User: The target is adenosylcobinamide kinase from Eubacteriales, and the binder is a 73-residue minibinder.

Target sequence: MSKTILITGGAASGKSRWAVSYFAACDYVLYLRTSDAVDADTMHRIEYGNKQNYVEWDIKTNVTSAPASYFTDHKFVIFDSLAAYTSNTIKEMCPDASAMTDELKKEIEKKIIGDVTEMYDTIMVKDGSMIIITLETGFSVTPADPAQAAFREILGAVNQRIANMSNEVYLSASGIQFNIK

Starting binder: STDELVEEIEDAVEELQAQRPAILTLFGNSDELRNGFKKPLNEAIEQLEEAKDEGSEKAQEVIDMVEELIAQI

The two are predicted to dock like this:
Amino acid sequence: MSKTILITGGAASGKSRWAVSYFAACDYVLYLRTSDAVDADTMHRIEYGNKQNYVEWDIKTNVTSAPASYFTDHKFVIFDSLAAYTSNTIKEMCPDASAMTDELKKEIEKKIIGDVTEMYDTIMVKDGSMIIITLETGFSVTPADPAQAAFREILGAVNQRIANMSNEVYLSASGIQFNIK
Amino acid sequence: STDELVEEIEDAVEELQAQRPAILTLFGNSDELRNGFKKPLNEAIEQLEEAKDEGSEKAQEVIDMVEELIAQI
């Protein structure tokens, strides 16, 4: 039975560690990193777990567009992270932060949600499971530059929509994962 | 240990309280997410009550914190 999972929470709250541990015994997990490189701690956890469990994961980095196109015969996928994917999508669609409009924010949101929908549809057809890792940017809003404000608004809307689309939702706080859906 | 459990819950609840506006935004109008969030918090209260029965001096303070968080969502 396929399972779509969203884990969210603050920075350094344990989200990547939880996701890696979730599939630790699974072979040929597709780990999609939406930035240039996997951070050293996460890469170490993957490499250590792969050796201990006699598995080999498929690690792709710099996944900034068309993420469903990376799926081949994988039944298990980690998408790390929706936050970086959103940041990259904003940079692509609105490189000048001062040109951001409410209409463009909605277009960016629609694009990201569409990409996630395609990933979820693909994994469901394969009767597989996937975890999307995202960030809650919080309320630590001081009047920030317009780029940070747009990022938080767009990511918040995307997170809300993806949480509603997901079978399970976890909220990570200080290393504890709360299953909220 | 009992004291370590209570402290871990306290740390998590403090972070959740600090992030409450973002959490409420995540829930939006979803009663499912809102009610689903209360479930693990009530479970944490049960663990804290057990810690209190085992002699934890801090457990009641953390229970009050969790109940305040529940009331605000």
């Amino acid at each position: 039975m396929s399972k779509t999972i969203l884990i969210t929470g603050g920075a350094a709250s344990g989200k990547s560690r939880w996701a890696v541990s979730y599939f630790a015994a699974c072979d040929y997990v597709l780990y999609l990193r939406t930035s240039d490189a996997v951070d050293a701690d996460t890469m170490h956890r993957i490499e250590y777990g792969n050796k201990q469990n006699y598995v080999e994961w498929d690690i792709k980095t710099n996944v900034t567009s068309a993420p469903a196109s990376y799926f081949t015969d994988h039944k298990f996928v980690i998408f790390d992270s929706l936050a970086a994917y959103t940041s990259n999508t904003i940079k692509e669609m609105c490189p000048d932060a001062s040109a951001m409009t409410d209409e463009l924010k909605k277009e960016i949101e629609k694009k990201i949600i569409g990409d996630v929908t395609e990933m979820y549809d693909t994994i469901m057809v394969k009767d597989g499971s996937m975890i999307i890792i995202t960030l809650e940017t919080g309320f630590s809003v001081t009047p920030a530059d317009p780029a940070q404000a747009a990022f938080r608004e767009i990511l918040g809307a995307v997170n809300q929509r993806i949480a509603n689309m997901s079978n399970e939702v976890y909220l990570s706080a200080s290393g504890i994962q709360f299953n909220i859906k | 240990s009992t004291d370590e459990l209570v402290e871990e819950i306290e740390d998590a609840v403090e972070e959740l309280q600090a992030q409450r506006p973002a959490i409420l935004t995540l829930f939006g109008n979803s009663d499912e997410l809102r009610n689903g969030f209360k479930k693990p918090l009530n479970e944490a209260i049960e663990q804290l009550e057990e810690a209190k029965d085992e002699g934890s001096e801090k457990a009641q303070e953390v229970i009050d914190m969790v109940e305040e968080l529940i009331a605000q969502i």

Where do they meet?

Model: The site centres on the target's hydrophobic strand residues V169, L171, A173, I176, F178 and I180, together with loop residues F139 and S174 and a helix bearing N159 and Q160. The binder's first two helices lie against it. All structures and binding outcomes here are computed rather than measured.

User: Binder F27, in helix 1, grazes target Q160 and I180. Would F27Q make binding worse or better?

Model: Far worse, by prediction. No reliable bound arrangement emerges. Although its contacts are light, the ring may provide hydrophobic cover that a polar amide cannot.

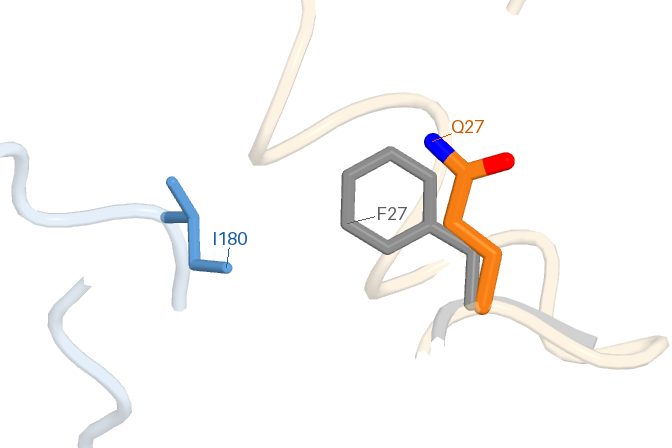
F27Q beside target I180, with the old side chain gray, the new one orange and target residues blue. Throughout, dashed lines are the polar contacts of just the one model drawn; the discussion ignores those that don't recur across predictions.

User: Binder E54, in helix 2, has no steady target contact. Is binding increased, decreased or unchanged by E54A?

Model: Essentially unchanged in the prediction. Alanine makes no lasting contact either, which probably explains it. The starting design remains the current lead.

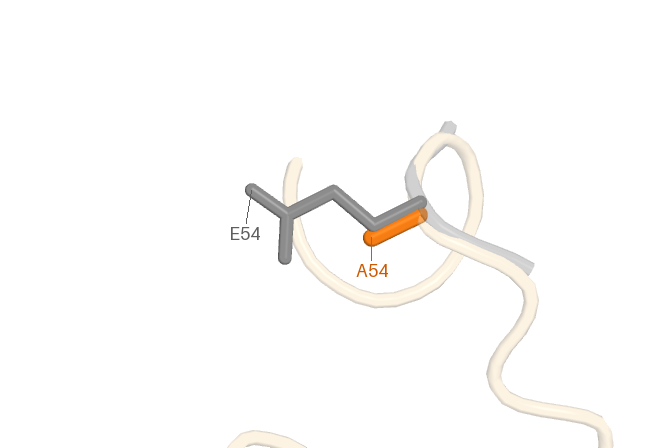
E54A, with no target residue near enough to draw.

User: Binder Q19, in helix 1, brushes target G9, G10, E136 and F139. Is the Q19V variant stronger or weaker than the current lead?

Model: Predicted to be much weaker, with no dependable placement on the target. Valine is shorter and branches near the backbone, so it may both lose reach and strain the helix.

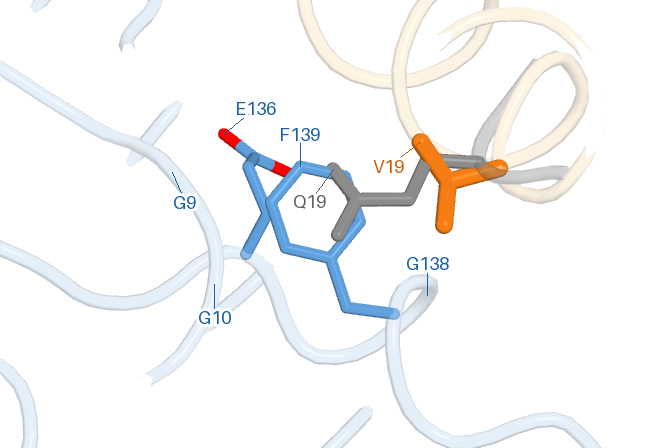
Q19V with target G9, G10, E136, G138 and F139.

User: Binder E15, in helix 1, rests against target A173 and hydrogen-bonds to S174, including its backbone. What would you expect from E15M?

Model: I would expect it to weaken binding greatly. The modelled complex becomes uncertain, plausibly because methionine cannot replace the carboxylate's hydrogen bonds.

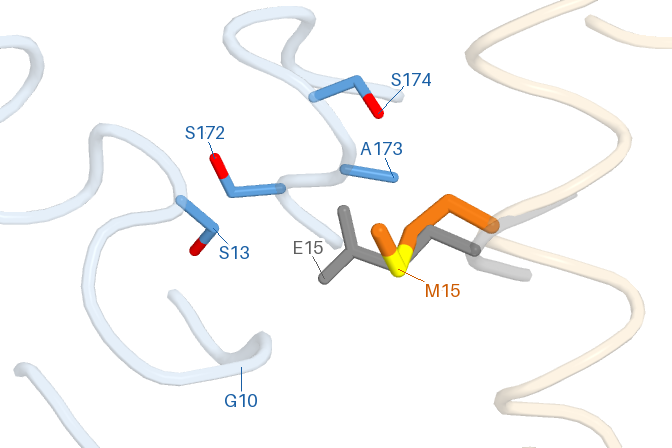
E15M with target G10, S13, S172, A173 and S174.

User: Binder L16, in helix 1, contacts target L171, A173 and F178, while binder F37, in helix 2, meets target L171 and I180. Which way does L16G/F37Y move binding?

Model: Sharply downward, as computed, leaving no trustworthy pose. Glycine removes a hydrophobic side chain and tends to loosen helices, while tyrosine brings a hydroxyl to a nonpolar patch. Either could be responsible.

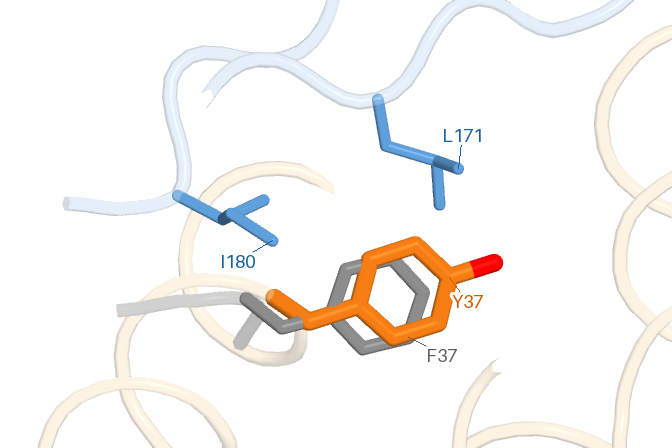
F37Y with target L171 and I180.

User: In binder helix 1, E8 skims target I176, and A22 skims target E136 and G138. Would E8R/A22L be worse or better?

Model: Predicted binding is worse. Binder R8 only grazes target G175 and I176, L22 presses against target T137 and G138, and binder L26 gains target A163. These added contacts don't explain the loss, and neither edit is isolated.

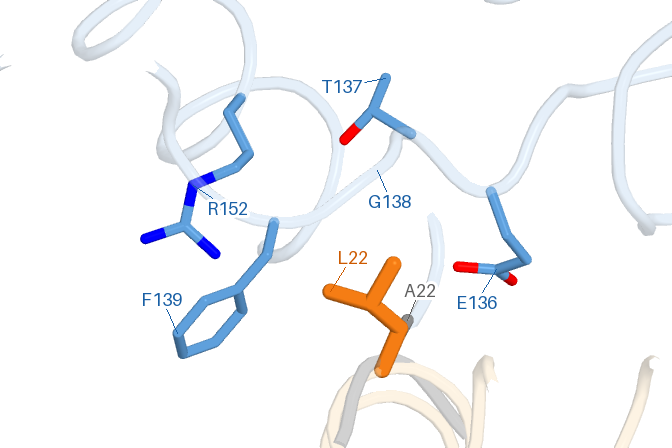
A22L with target E136, T137, G138, F139 and R152.

User: Binder T25, in helix 1, hydrogen-bonds through its backbone to target Q160. How would you classify the effect of T25E?

Model: Computed binding is about unchanged, so the edit is not kept. The bond persists, and binder L26 picks up target A163. A backbone bond presumably depends little on the side chain.

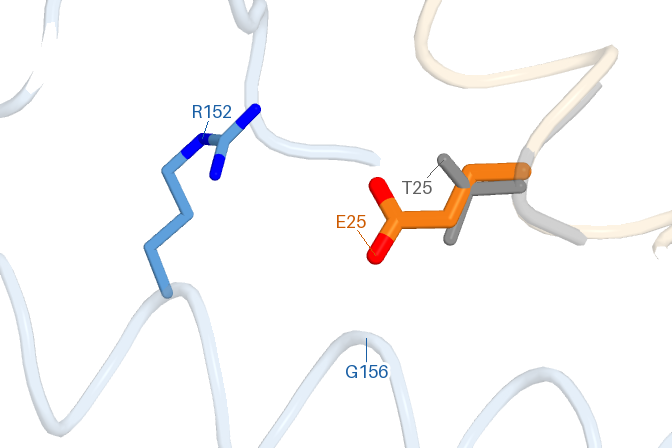
T25E with target R152 and G156.

User: Binder E15 engages target A173 and S174, and binder G28, in a loop, lightly meets target Q160. Is E15M/G28A stronger or weaker than the current lead?

Model: Far weaker in the prediction, without a credible bound structure. E15M alone has a similar effect, so alanine shows no sign of rescuing it, and its own contribution is unclear.

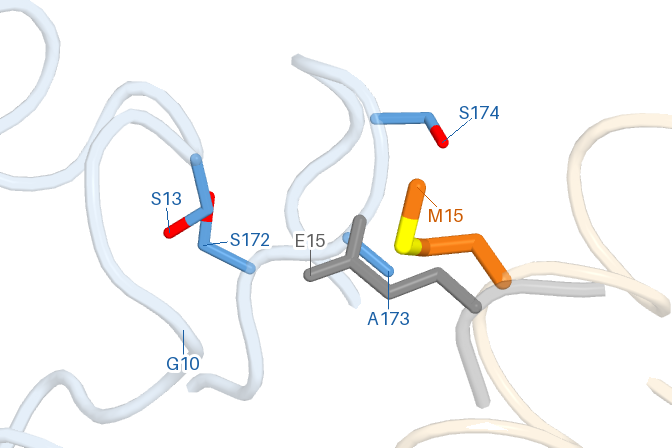
E15M among target G10, S13, S172, A173 and S174.

User: Binder L16 sits against target L171, A173 and F178, while R20, also in helix 1, has no stable target contact. What might L16V/R20W do?

Model: It is expected to weaken binding severely, and the binder cannot be placed with confidence. Both variants that shorten L16 fare badly, suggesting that leucine's reach matters, though each carries another edit.

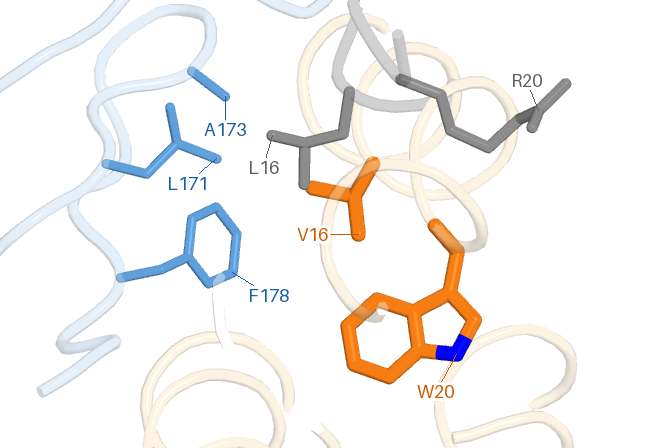
L16V/R20W with target L171, A173 and F178.

User: Binder I9, in helix 1, makes glancing contact with target I176. In which direction does I9Y shift binding, if any?

Model: Upward: predicted binding improves greatly, and this variant becomes the current lead. Y9 settles against target I176, while binder F37 and L41 gain contact with target F178. The larger ring probably fills space beside the hydrophobic strands and helps seat helix 2.

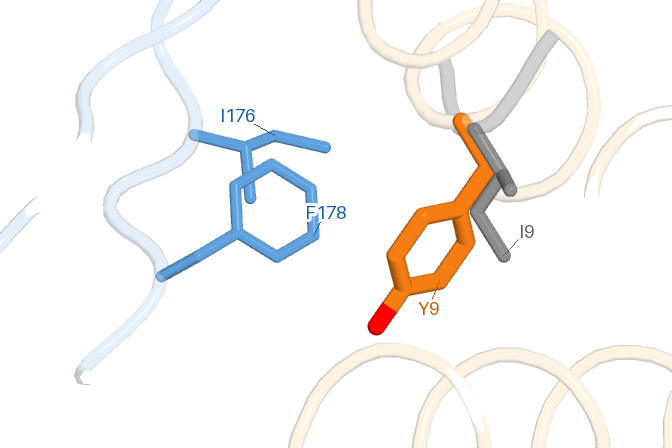
I9Y with target I176 and F178.

User: Binder L26, in helix 1, leans on target N159. Would adding L26F make binding worse or better?

Model: Neither, by prediction, so leucine stays. The ring reaches target T8, E136, N159, Q160, A163 and V169. There appears to be room for it, but the contacts don't explain why a wider footprint brings no gain.

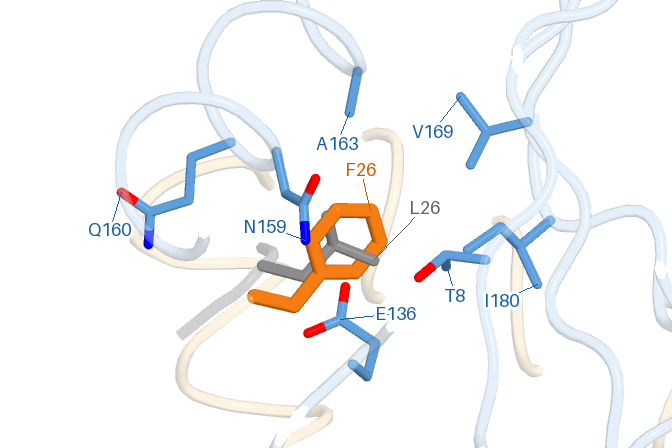
L26F with target T8, E136, N159, Q160, A163, V169 and I180.

User: In the current lead's first helix, E8 brushes target I176, and Q19 brushes target G9 and G10. Does E8Q/Q19M increase binding, decrease it or leave it unchanged?

Model: It increases predicted binding, and both edits join I9Y in the current lead. Binder Q8 hydrogen-bonds to the target's S174 backbone and lies against I176. Binder M19 fits against target G9, E136 and F139, while binder F37 loses target F178.

Glutamine can donate a hydrogen bond where glutamate cannot. Methionine, unlike valine, is long, flexible and comfortable in helices. Either edit, or both, could account for the gain.

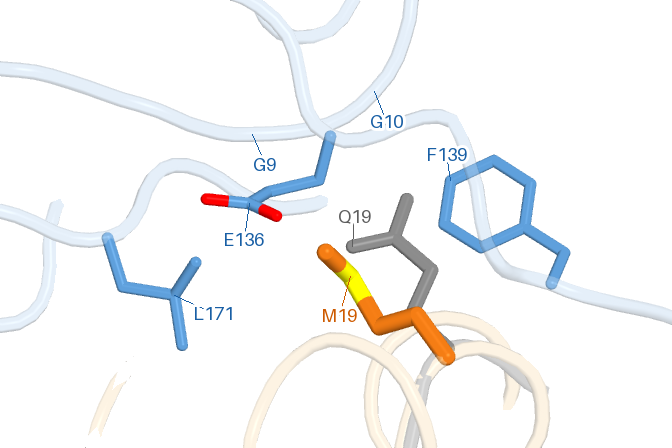
Q19M with target G9, G10, E136, F139 and L171.

User: Binder P40, in helix 2, rests on target F178. Is the P40Q variant stronger or weaker than the current lead?

Model: Stronger, as modelled, so it becomes the current lead. Q40 keeps target F178, adds N179 and hydrogen-bonds to that residue's backbone, although binder E32 loses its salt bridge to target K181. The amide probably satisfies an exposed backbone group on the strand, and removing proline may also steady the helix.

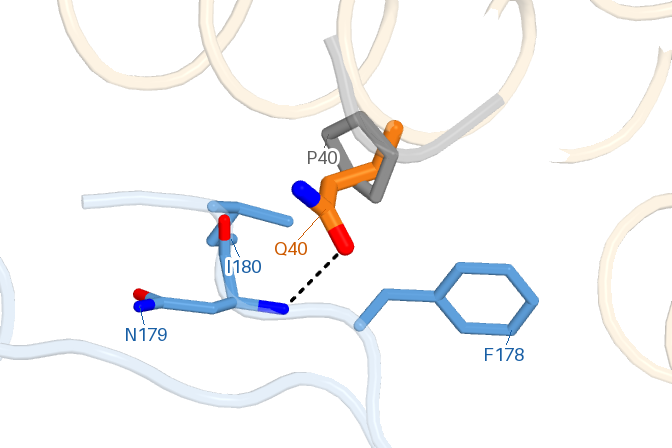
P40Q with target F178, N179 and I180.

User: Binder A18, in helix 1, sits against target F139. What would you expect A18S to do, if anything?

Model: Probably nothing to predicted binding, so alanine stays. Serine only skims target F139, suggesting that this small contact contributes little.

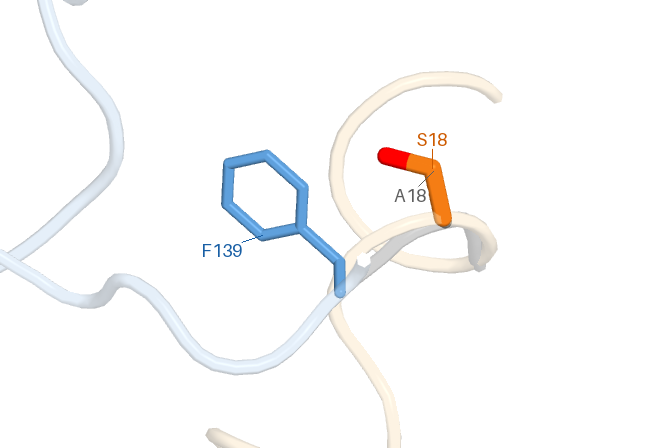
A18S with target F139.

User: Binder D31 and N42, both in helix 2, lack steady target contacts. Which way does D31E/N42Q move binding?

Model: No clear change is predicted, and the current lead stands. Neither replacement engages the target, and both preserve the original chemistry, which likely explains the result.

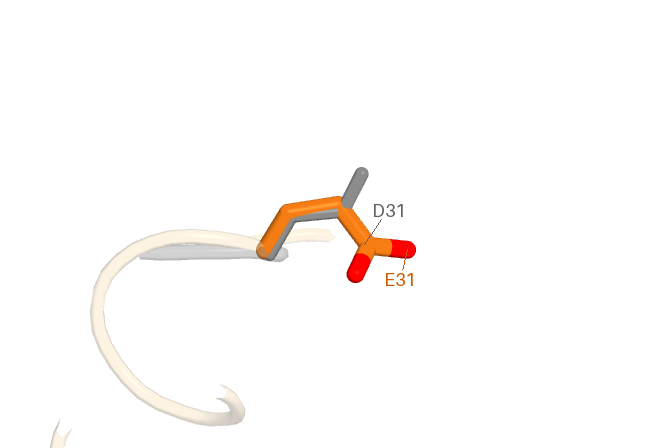
D31E, with no target residue close enough to show.

User: Which design is best overall?

Model: The E8Q/I9Y/Q19M/P40Q variant, which has a confidently modelled interface and is predicted to bind far better than the start.

Final binder: STDELVEQYEDAVEELQAMRPAILTLFGNSDELRNGFKKQLNEAIEQLEEAKDEGSEKAQEVIDMVEELIAQI

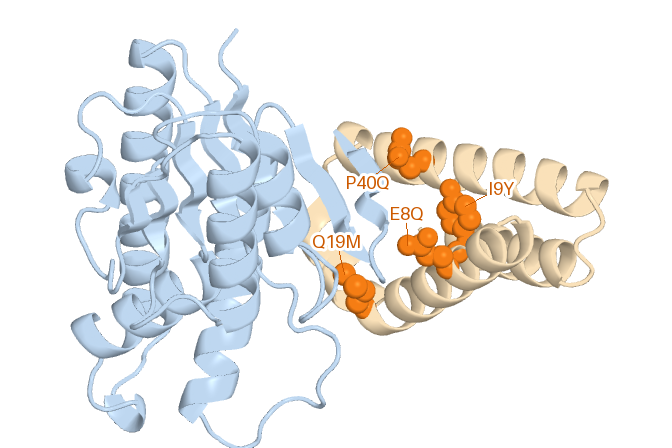
The final complex, with the target pale blue, the binder pale orange and side chains that differ from the start as orange spheres.

User: What does this target want from a binder?

Model: The predictions favor hydrophobic cover for the target's strands, from V169 to I180. Binder A12, L16, I23, F27, L33 and F37 supply it, along with an aromatic Y9 against target I176.

They also favor polar side chains that reach the target's backbone: binder E15 at target S174, and binder Q40 at target N179. Binder Q8, another partner for target S174, and the long, flexible M19 beside target F139 are supported only as a pair.

They argue against methionine at binder position 15, valine at 19, glutamine at 27 and the E8R/A22L combination, and less directly against shortening L16. The edits tried at binder positions 18, 25, 26, 31, 42 and 54 make little predicted difference, even where they add contacts.